Mutating a helical minibinder against the pyocin activator PrtN

The target was the pyocin activator protein PrtN from Alteromonadales, possibly just one domain of it, and the binder was an 80-residue minibinder. All structures and binding effects here were predicted from computer-built interfaces, and none was measured.

Target sequence: MNTNFALLARFETPIINLKDVCQEFFGISVKTAMQKIKGQDFPVPTFRLANSERSPVFIKVEDLAVYIDKQYQIASKEWQTVHMA

Starting binder: SALDELYELVARFLRELRRVIATSDNYLEEARKLFREAERGIEEIIRRNENSEEVEEFLREFREFAEWLMERLERRAASQ

The predicted pose of the binder on its target:
């Protein structure tokens, strides 16, 4: 099953509020995520829908899916190194 | 873009599906109806973008996802 469809099935939106995913997928608080975004150090693109610093910050499902798949590839390669040696 | 339209369509379909599962005694038939409606909507977007391999791949992936999901719903209904 495609990671995009799995994320869509869970969140039911093509864009996700950053606050809903920071801890689970990135292991950081919303505050830390905002600091990383300001410093150009957050691992996926983010955006606002309104021209206000108080407006919510979003990420796209497709960009989160790419990030998840990349993290899986890294972990899978490490797992194979241990279990196939 | 066409992919943005497709993602929004599937998200809307999933929201409607969740509502039907929660509220309808006949949710399997309602789910099948929603899948057919979503498929027709995807096909229409594909038709407007007829030379895009990405858009055609989306429909193939959606059909696989739909089959997986319907099998789960049917198993859930049978176990109740």
């Amino acid at each position: 099953m495609n990671t995009n469809f799995a994320l869509l099935a869970r969140f039911e939106t093509p864009i996700i509020n950053l606050k809903d995913v920071c801890q689970e997928f990135f292991g950081i608080s919303v505050k830390t995520a905002m600091q990383k975004i300001k410093g150009q150090d957050f691992p996926v693109p983010t955006f606002r829908l309104a021209n206000s610093e108080r407006s919510p910050v979003f990420i796209k499902v497709e960009d989160l899916a790419v990030y998840i798949d990349k993290q899986y590839q890294i972990a899978s390669k490490e797992w194979q190194t241990v279990h196939m040696a | 873009s066409a992919l943005d339209e497709l993602y929004e369509l599937v998200a809307r379909f999933l929201r409607e599906l969740r509502r039907v599962i929660a509220t309808s005694d006949n949710y399997l038939e309602e789910a099948r109806k929603l899948f057919r409606e979503a498929e027709r909507g995807i096909e229409e977007i594909i038709r407007r973008n007829e030379n895009s391999e990405e858009v055609e791949e989306f429909l193939r992936e959606f059909r696989e996802f739909a089959e997986w999901l319907m099998e789960r719903l049917e198993r859930r209904a049978a176990s109740q």

The site centred on a target helix carrying Asn4, Phe5, Ala6, Leu8 and Ala9, flanked by loop residues Met1 and Asn2 on one side and Glu12, Thr13 and Pro14 on the other. The target's Lys60, on a strand, and its helical Val61 and Glu62 lay nearby. The binder faced this surface with its first and third helices. Each candidate was made from the best design so far, called the reference, and compared with it.

The first candidate had leucine in place of Tyr7, on the binder's first helix, and lysine in place of Glu61, on its third. Verdict: a predicted loss. Tyr7 had hydrogen-bonded to target Asn4 and rested against target Glu62, while Glu61 had touched target Phe5. Leucine cannot make that bond and lysine reverses a charge, but the complex could not be modelled reliably, so the cause stayed open.

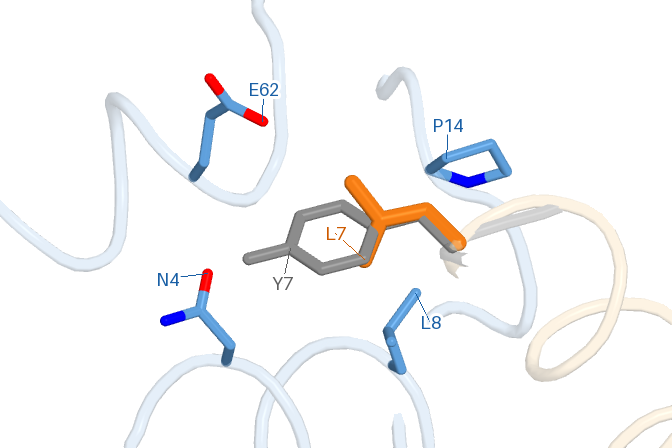
Leucine in place of Tyr7, laid onto the earlier pose near target Asn4, Leu8, Pro14 and Glu62, with the old side chain gray, the new one orange and target residues blue. Here and below, any dashes link polar atoms that lie close in one sampled model; a bond that most other predictions lack is treated as absent in the text.

With glutamate in place of Tyr7 alone, the binder was expected to bind more weakly than the reference. No dependable binding mode emerged. A plausible reading is that a negative charge was unwelcome so near the target's Glu62.

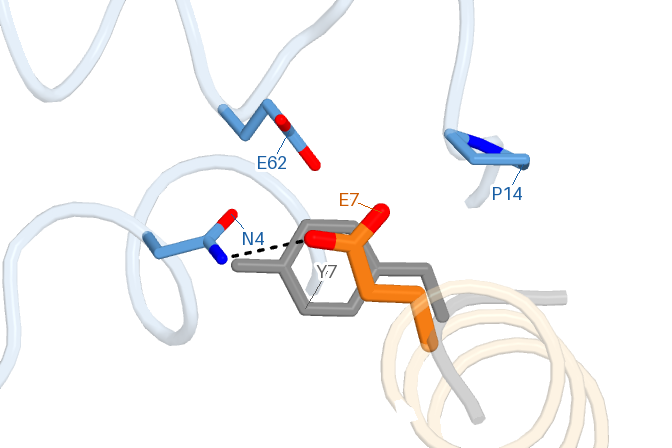
Glutamate in place of Tyr7, with target Asn4, Pro14 and Glu62.

Glutamine in place of Glu61 with proline in place of Phe65: a probable impairment, by prediction. Phe65, also on the third helix, had covered target Met1, Phe5 and Ala9. Proline offers less surface and disrupts helical hydrogen bonding, although the uncertain structure could not separate its effect from the glutamine's.

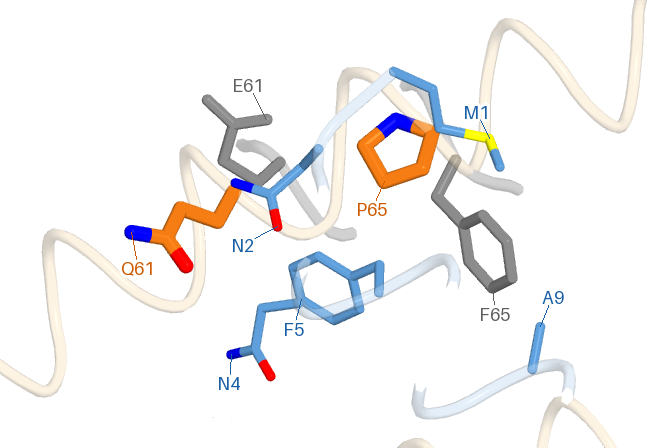
Proline in place of Phe65 and glutamine in place of Glu61, with target Met1, Asn2, Phe5 and Ala9.

Next came lysine in place of Glu8, on the first helix, and tyrosine in place of Phe58, on the third. The computed verdict was a loss. The original residues had lain against target Pro14 and Phe5 respectively. The candidate's placement was unreliable, and the old contacts did not explain the result.

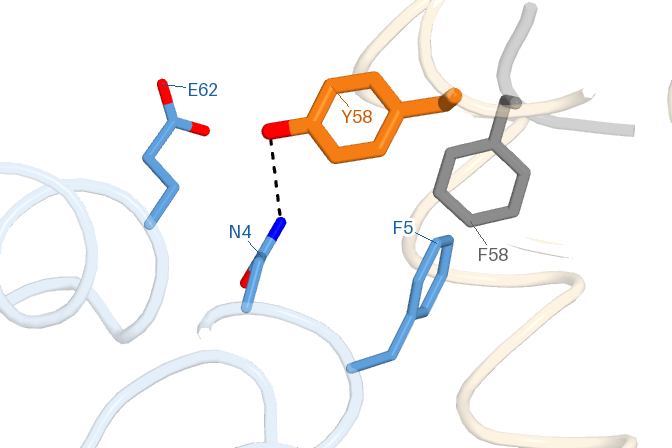
Tyrosine in place of Phe58, with target Asn4, Phe5 and Glu62.

The candidate with asparagine in place of Tyr7 and methionine in place of Phe65 was expected to bind on par with the reference. Asn7 hydrogen-bonded to target Asn4 and Glu62 and touched target Leu8. Met65 kept target Met1 and Phe5 but not Ala9, and binder Glu61 reached target Asn2. Gains and losses may have cancelled, and the starting design remained the reference.

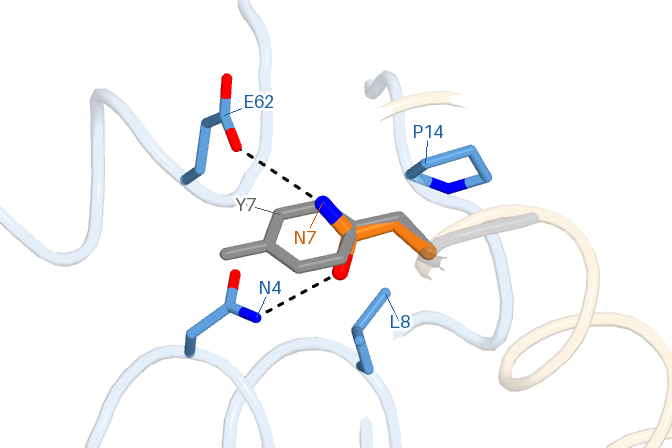
Asparagine in place of Tyr7, with target Asn4, Leu8, Pro14 and Glu62.

Phenylalanine in place of Leu14 with valine in place of Ile21, both on the first helix: a large predicted improvement. Phe14 sat against target Leu8 and Ala9, as leucine had, while position 21 had no lasting target contact either way. Binder Tyr7 picked up target Val61, and Phe65 let go of target Ala9. The ring may have filled the hydrophobic patch better, though neither mutation was tested alone. Both were carried forward in the new reference.

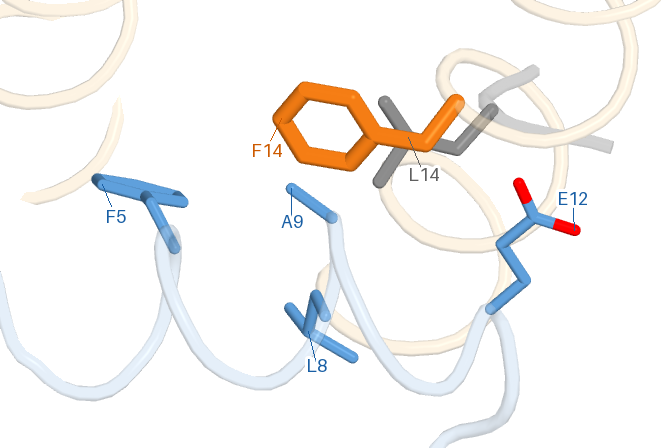
Phenylalanine in place of Leu14, with target Phe5, Leu8, Ala9 and Glu12.

Serine in place of Phe14 was paired with tyrosine in place of Phe62, on the third helix. Verdict: a large predicted loss, with no trustworthy structure. Serine presumably left target Leu8 and Ala9 poorly covered, and tyrosine added a hydroxyl to a ring that had met target Phe5. Either could have hurt.

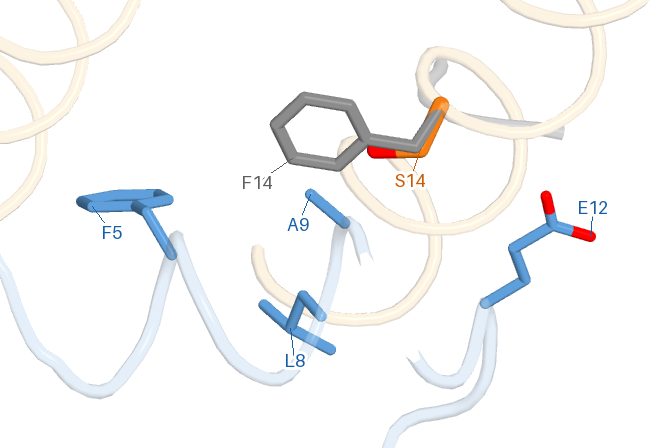
Serine in place of Phe14, with target Phe5, Leu8, Ala9 and Glu12.

With isoleucine in place of Val10, on the first helix, and leucine in place of Glu61, binding was expected to be far weaker. Val10 had nestled against target Phe5 and Leu8, and in this reference Glu61 hydrogen-bonded to target Asn2 besides touching Phe5. Crowding or the loss of that bond might account for it, but the new arrangement was too uncertain to tell.

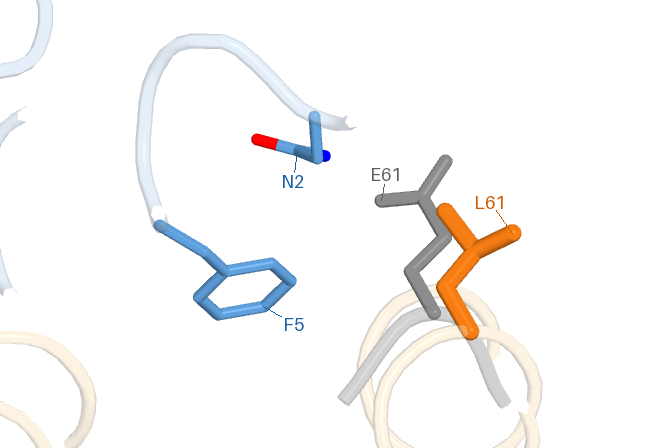
Leucine in place of Glu61, laid onto the earlier pose beside target Asn2 and Phe5.

Serine in place of Val10, alone: a probable impairment in the model. Ser10 only grazed target Phe5 and Leu8. Binder Phe14 reached target Phe5 and Phe65 regained target Ala9, while Tyr7 lost target Val61. A small polar side chain apparently could not replace valine's snug hydrophobic fit.

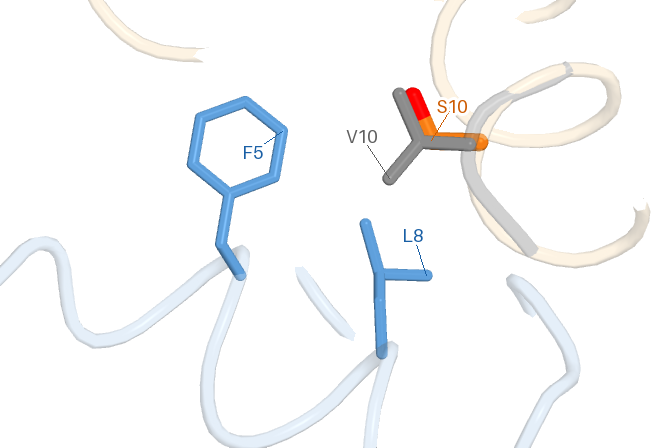
Serine in place of Val10, with target Phe5 and Leu8.

Another candidate put glutamate in place of both Tyr7 and Arg15, on the first helix. The predicted verdict was a heavy loss, and its position on the target was unresolved. Tyr7 had contacted target Asn4, Leu8, Val61 and Glu62, and Arg15 had hydrogen-bonded to the backbone of target Glu12. Both new carboxylates would have faced acidic target residues, so repulsion is a reasonable inference.

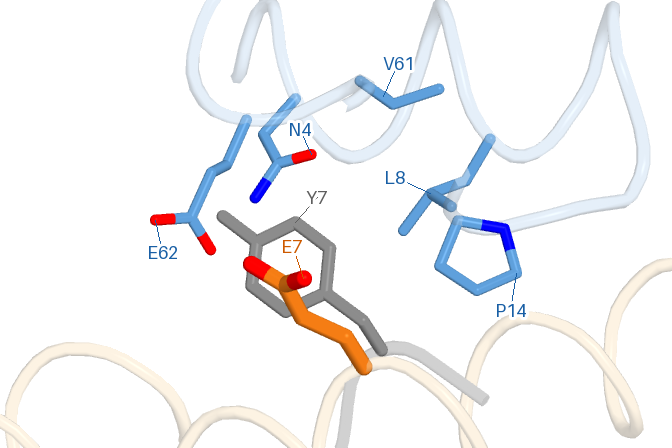
Glutamate in place of Tyr7, with target Asn4, Leu8, Pro14, Val61 and Glu62.

Tryptophan in place of Phe14 with valine in place of Phe62 was expected to bind far more weakly than the reference. The model settled on no convincing arrangement. Tryptophan may have been too bulky over target Leu8 and Ala9, or valine too short to reach target Phe5.

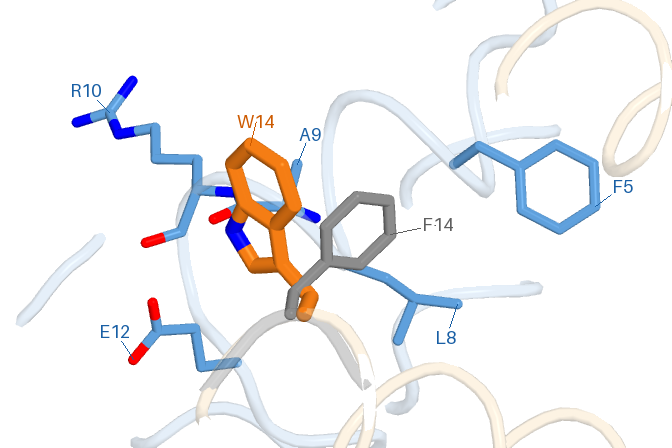
Tryptophan in place of Phe14, laid onto the earlier pose near target Phe5, Leu8, Ala9 and Glu12.

Glutamine in place of Tyr7, alone: a probable improvement, as computed. Gln7 kept the hydrogen bond to target Asn4 but shed the ring's packing against target Asn4, Leu8, Val61 and Glu62. That suggests this polar edge of the site suited a neutral hydrogen-bonding group and did not need the ring. Unlike the similarly shaped glutamate, glutamine brings no charge toward target Glu62. This candidate became the reference.

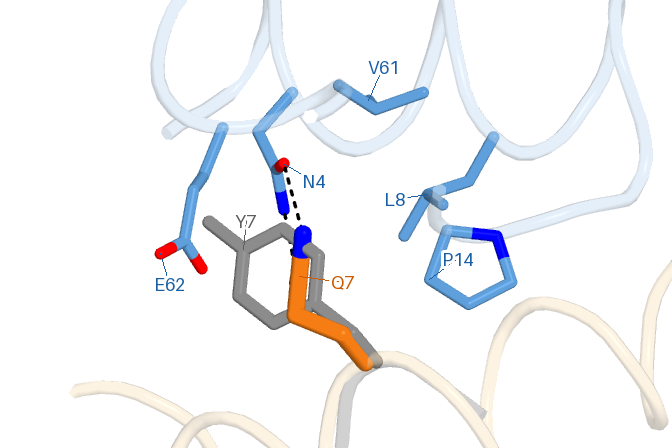
Glutamine in place of Tyr7, with target Asn4, Leu8, Pro14, Val61 and Glu62.

Leucine then went in place of both Gln7 and Phe14. Verdict: a large predicted loss. Leu7 touched target Asn4 and Leu8 without a hydrogen bond, and Leu14 held target Leu8 but not Ala9. Binder Arg15 lost its packing against target Glu12, Phe65 traded target Ala6 for Ala9, and Glu61 came against target Asn2. The missing bond and the smaller side chain at 14 may both have contributed.

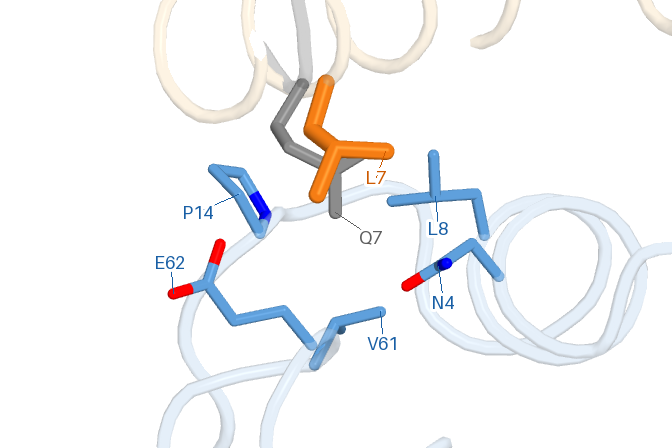
Leucine in place of Gln7, with target Asn4, Leu8, Pro14, Val61 and Glu62.

With proline in place of Glu53, on the third helix, binding was expected to match the reference. Neither residue had a persistent contact with the target, which probably explains the indifference. The mutation was not kept.

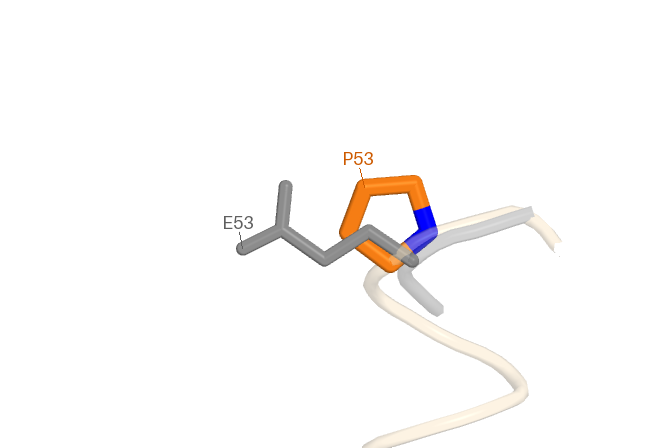
Proline in place of Glu53, with no target residue close enough to draw.

Valine in place of Phe62 with serine in place of Phe65: a severe predicted impairment. Both rings had pressed against target Phe5, and Phe65 also against target Ala6. No credible complex was obtained, as might be expected after removing so much hydrophobic surface from the third helix.

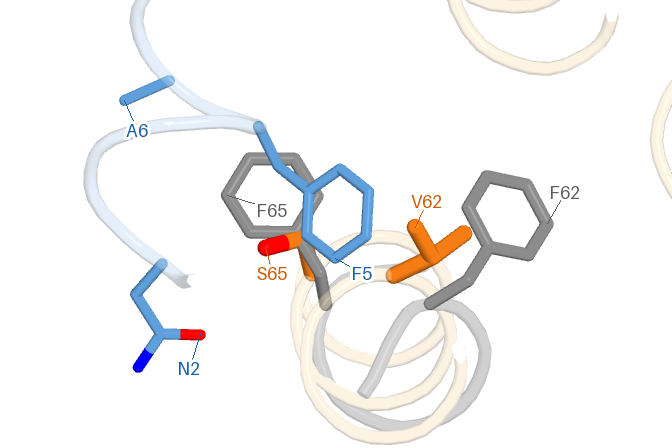
Serine in place of Phe65 and valine in place of Phe62, laid onto the earlier pose near target Asn2, Phe5 and Ala6.

Methionine in place of Ala11, on the first helix, came with glutamine in place of Glu61. The computed verdict was a large loss, with the binding mode in doubt. Ala11 had sat against target Thr13, and Glu61 against target Phe5. Methionine may have lacked room beside the target's loop, but the glutamine could not be cleared of blame.

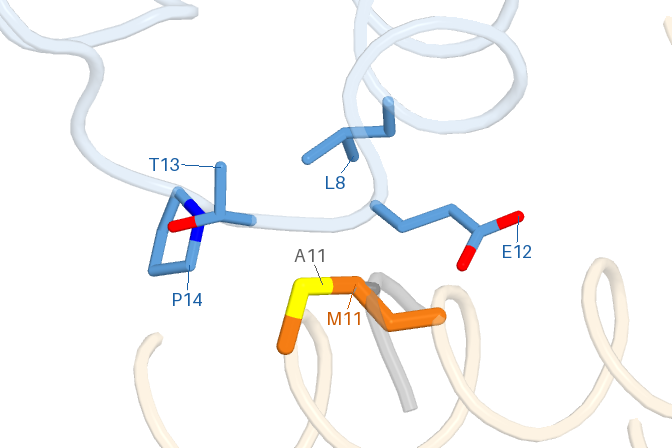
Methionine in place of Ala11, with target Leu8, Glu12, Thr13 and Pro14.

The candidate with asparagine in place of Asp4, on the first helix, and tyrosine in place of Glu61 was expected to bind far more weakly. Asp4 had formed a salt bridge with target Lys60, despite lying near target Glu62. Asparagine gives up that charge pairing, and tyrosine adds bulk beside target Phe5. Lacking a reliable structure, neither could be singled out.

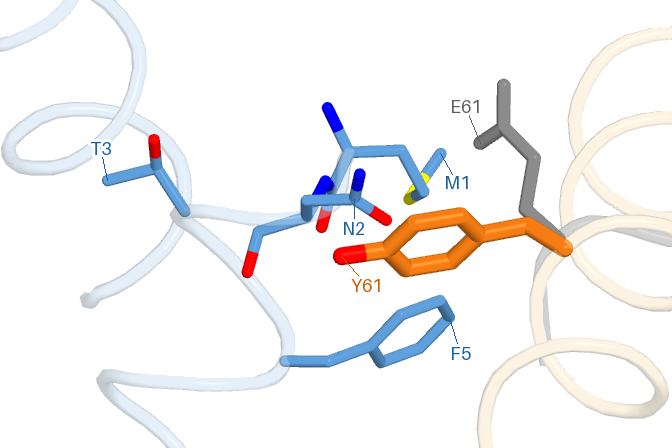
Tyrosine in place of Glu61, laid onto the earlier pose near target Met1, Asn2, Thr3 and Phe5.

Asparagine in place of Ala11, alone: a major predicted impairment. The binder could no longer be placed with any certainty. Taken with the methionine candidate, this suggests that the space against target Thr13 fitted little more than a methyl group.

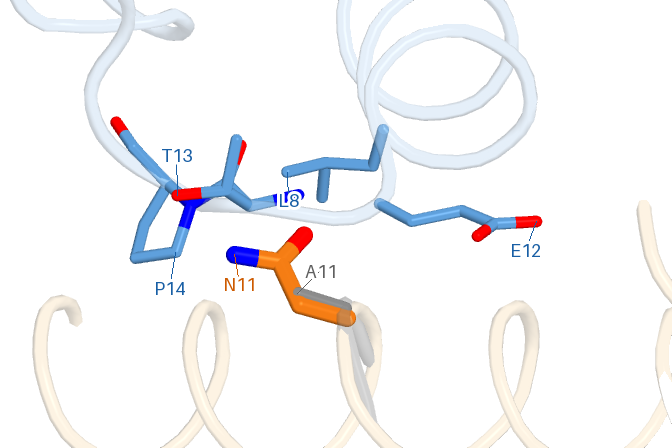
Asparagine in place of Ala11, laid onto the earlier pose near target Leu8, Glu12, Thr13 and Pro14.

Leucine in place of Glu8 was combined with tyrosine in place of Phe58. Verdict: a predicted gain. The binder's new Leu8 lay against target Pro14 and Tyr58 against target Phe5, like their predecessors. Binder Ala11 also reached target Glu12, and Phe14 reached target Phe5. Leucine plausibly suited proline's nonpolar ring better than a charged residue did. Tyr58 had earlier appeared in a losing pair with lysine at 8, but on a different reference, so the credit could not be divided. Both mutations were kept.

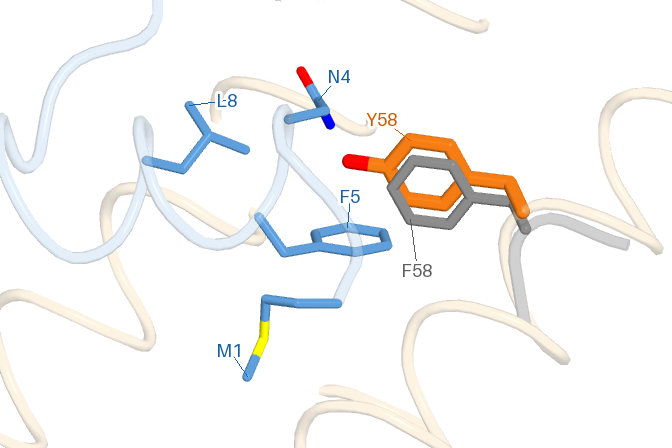
Tyrosine in place of Phe58, with target Met1, Asn4, Phe5 and Leu8.

That candidate was the best overall, with a confidently modelled interface and far better predicted binding than the start. It differed from the starting binder at Gln7, Leu8, Phe14, Val21 and Tyr58.

Final binder: SALDELQLLVARFFRELRRVVATSDNYLEEARKLFREAERGIEEIIRRNENSEEVEEYLREFREFAEWLMERLERRAASQ

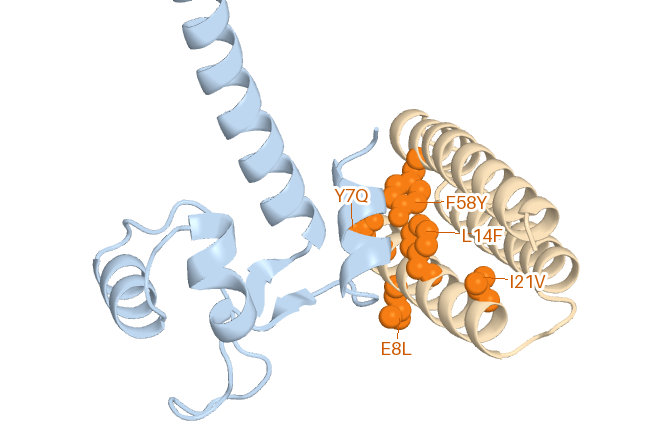
The whole final complex, with the target pale blue, the binder pale orange and the side chains that differ from the start as orange spheres.

For this target, the predictions favored a hydrophobic centre over its Phe5, Leu8 and Ala9. The binder supplied it with valine at 10, phenylalanine at 14 and aromatic rings at 58, 62 and 65, with Trp68 against target Met1. Around that centre they favored a tiny alanine at 11 against target Thr13, a neutral amide at 7 bonding to target Asn4 and, in the final model, Glu62, and perhaps a nonpolar residue at 8 against target Pro14.

The best model also kept binder Asp4 paired with target Lys60, Arg15 and Arg18 engaging target Glu12, and Glu61 bonded to target Asn2. Every candidate that replaced Asp4, Arg15 or Glu61 was predicted to be worse, though always alongside another mutation, and Arg18 was never varied. The clearest things to avoid were a negative charge at 7, serine at 10 and a larger side chain at 11. On the weaker evidence of paired mutations, the predictions also disfavored replacing Phe14 or Phe62, or putting proline or serine at 65.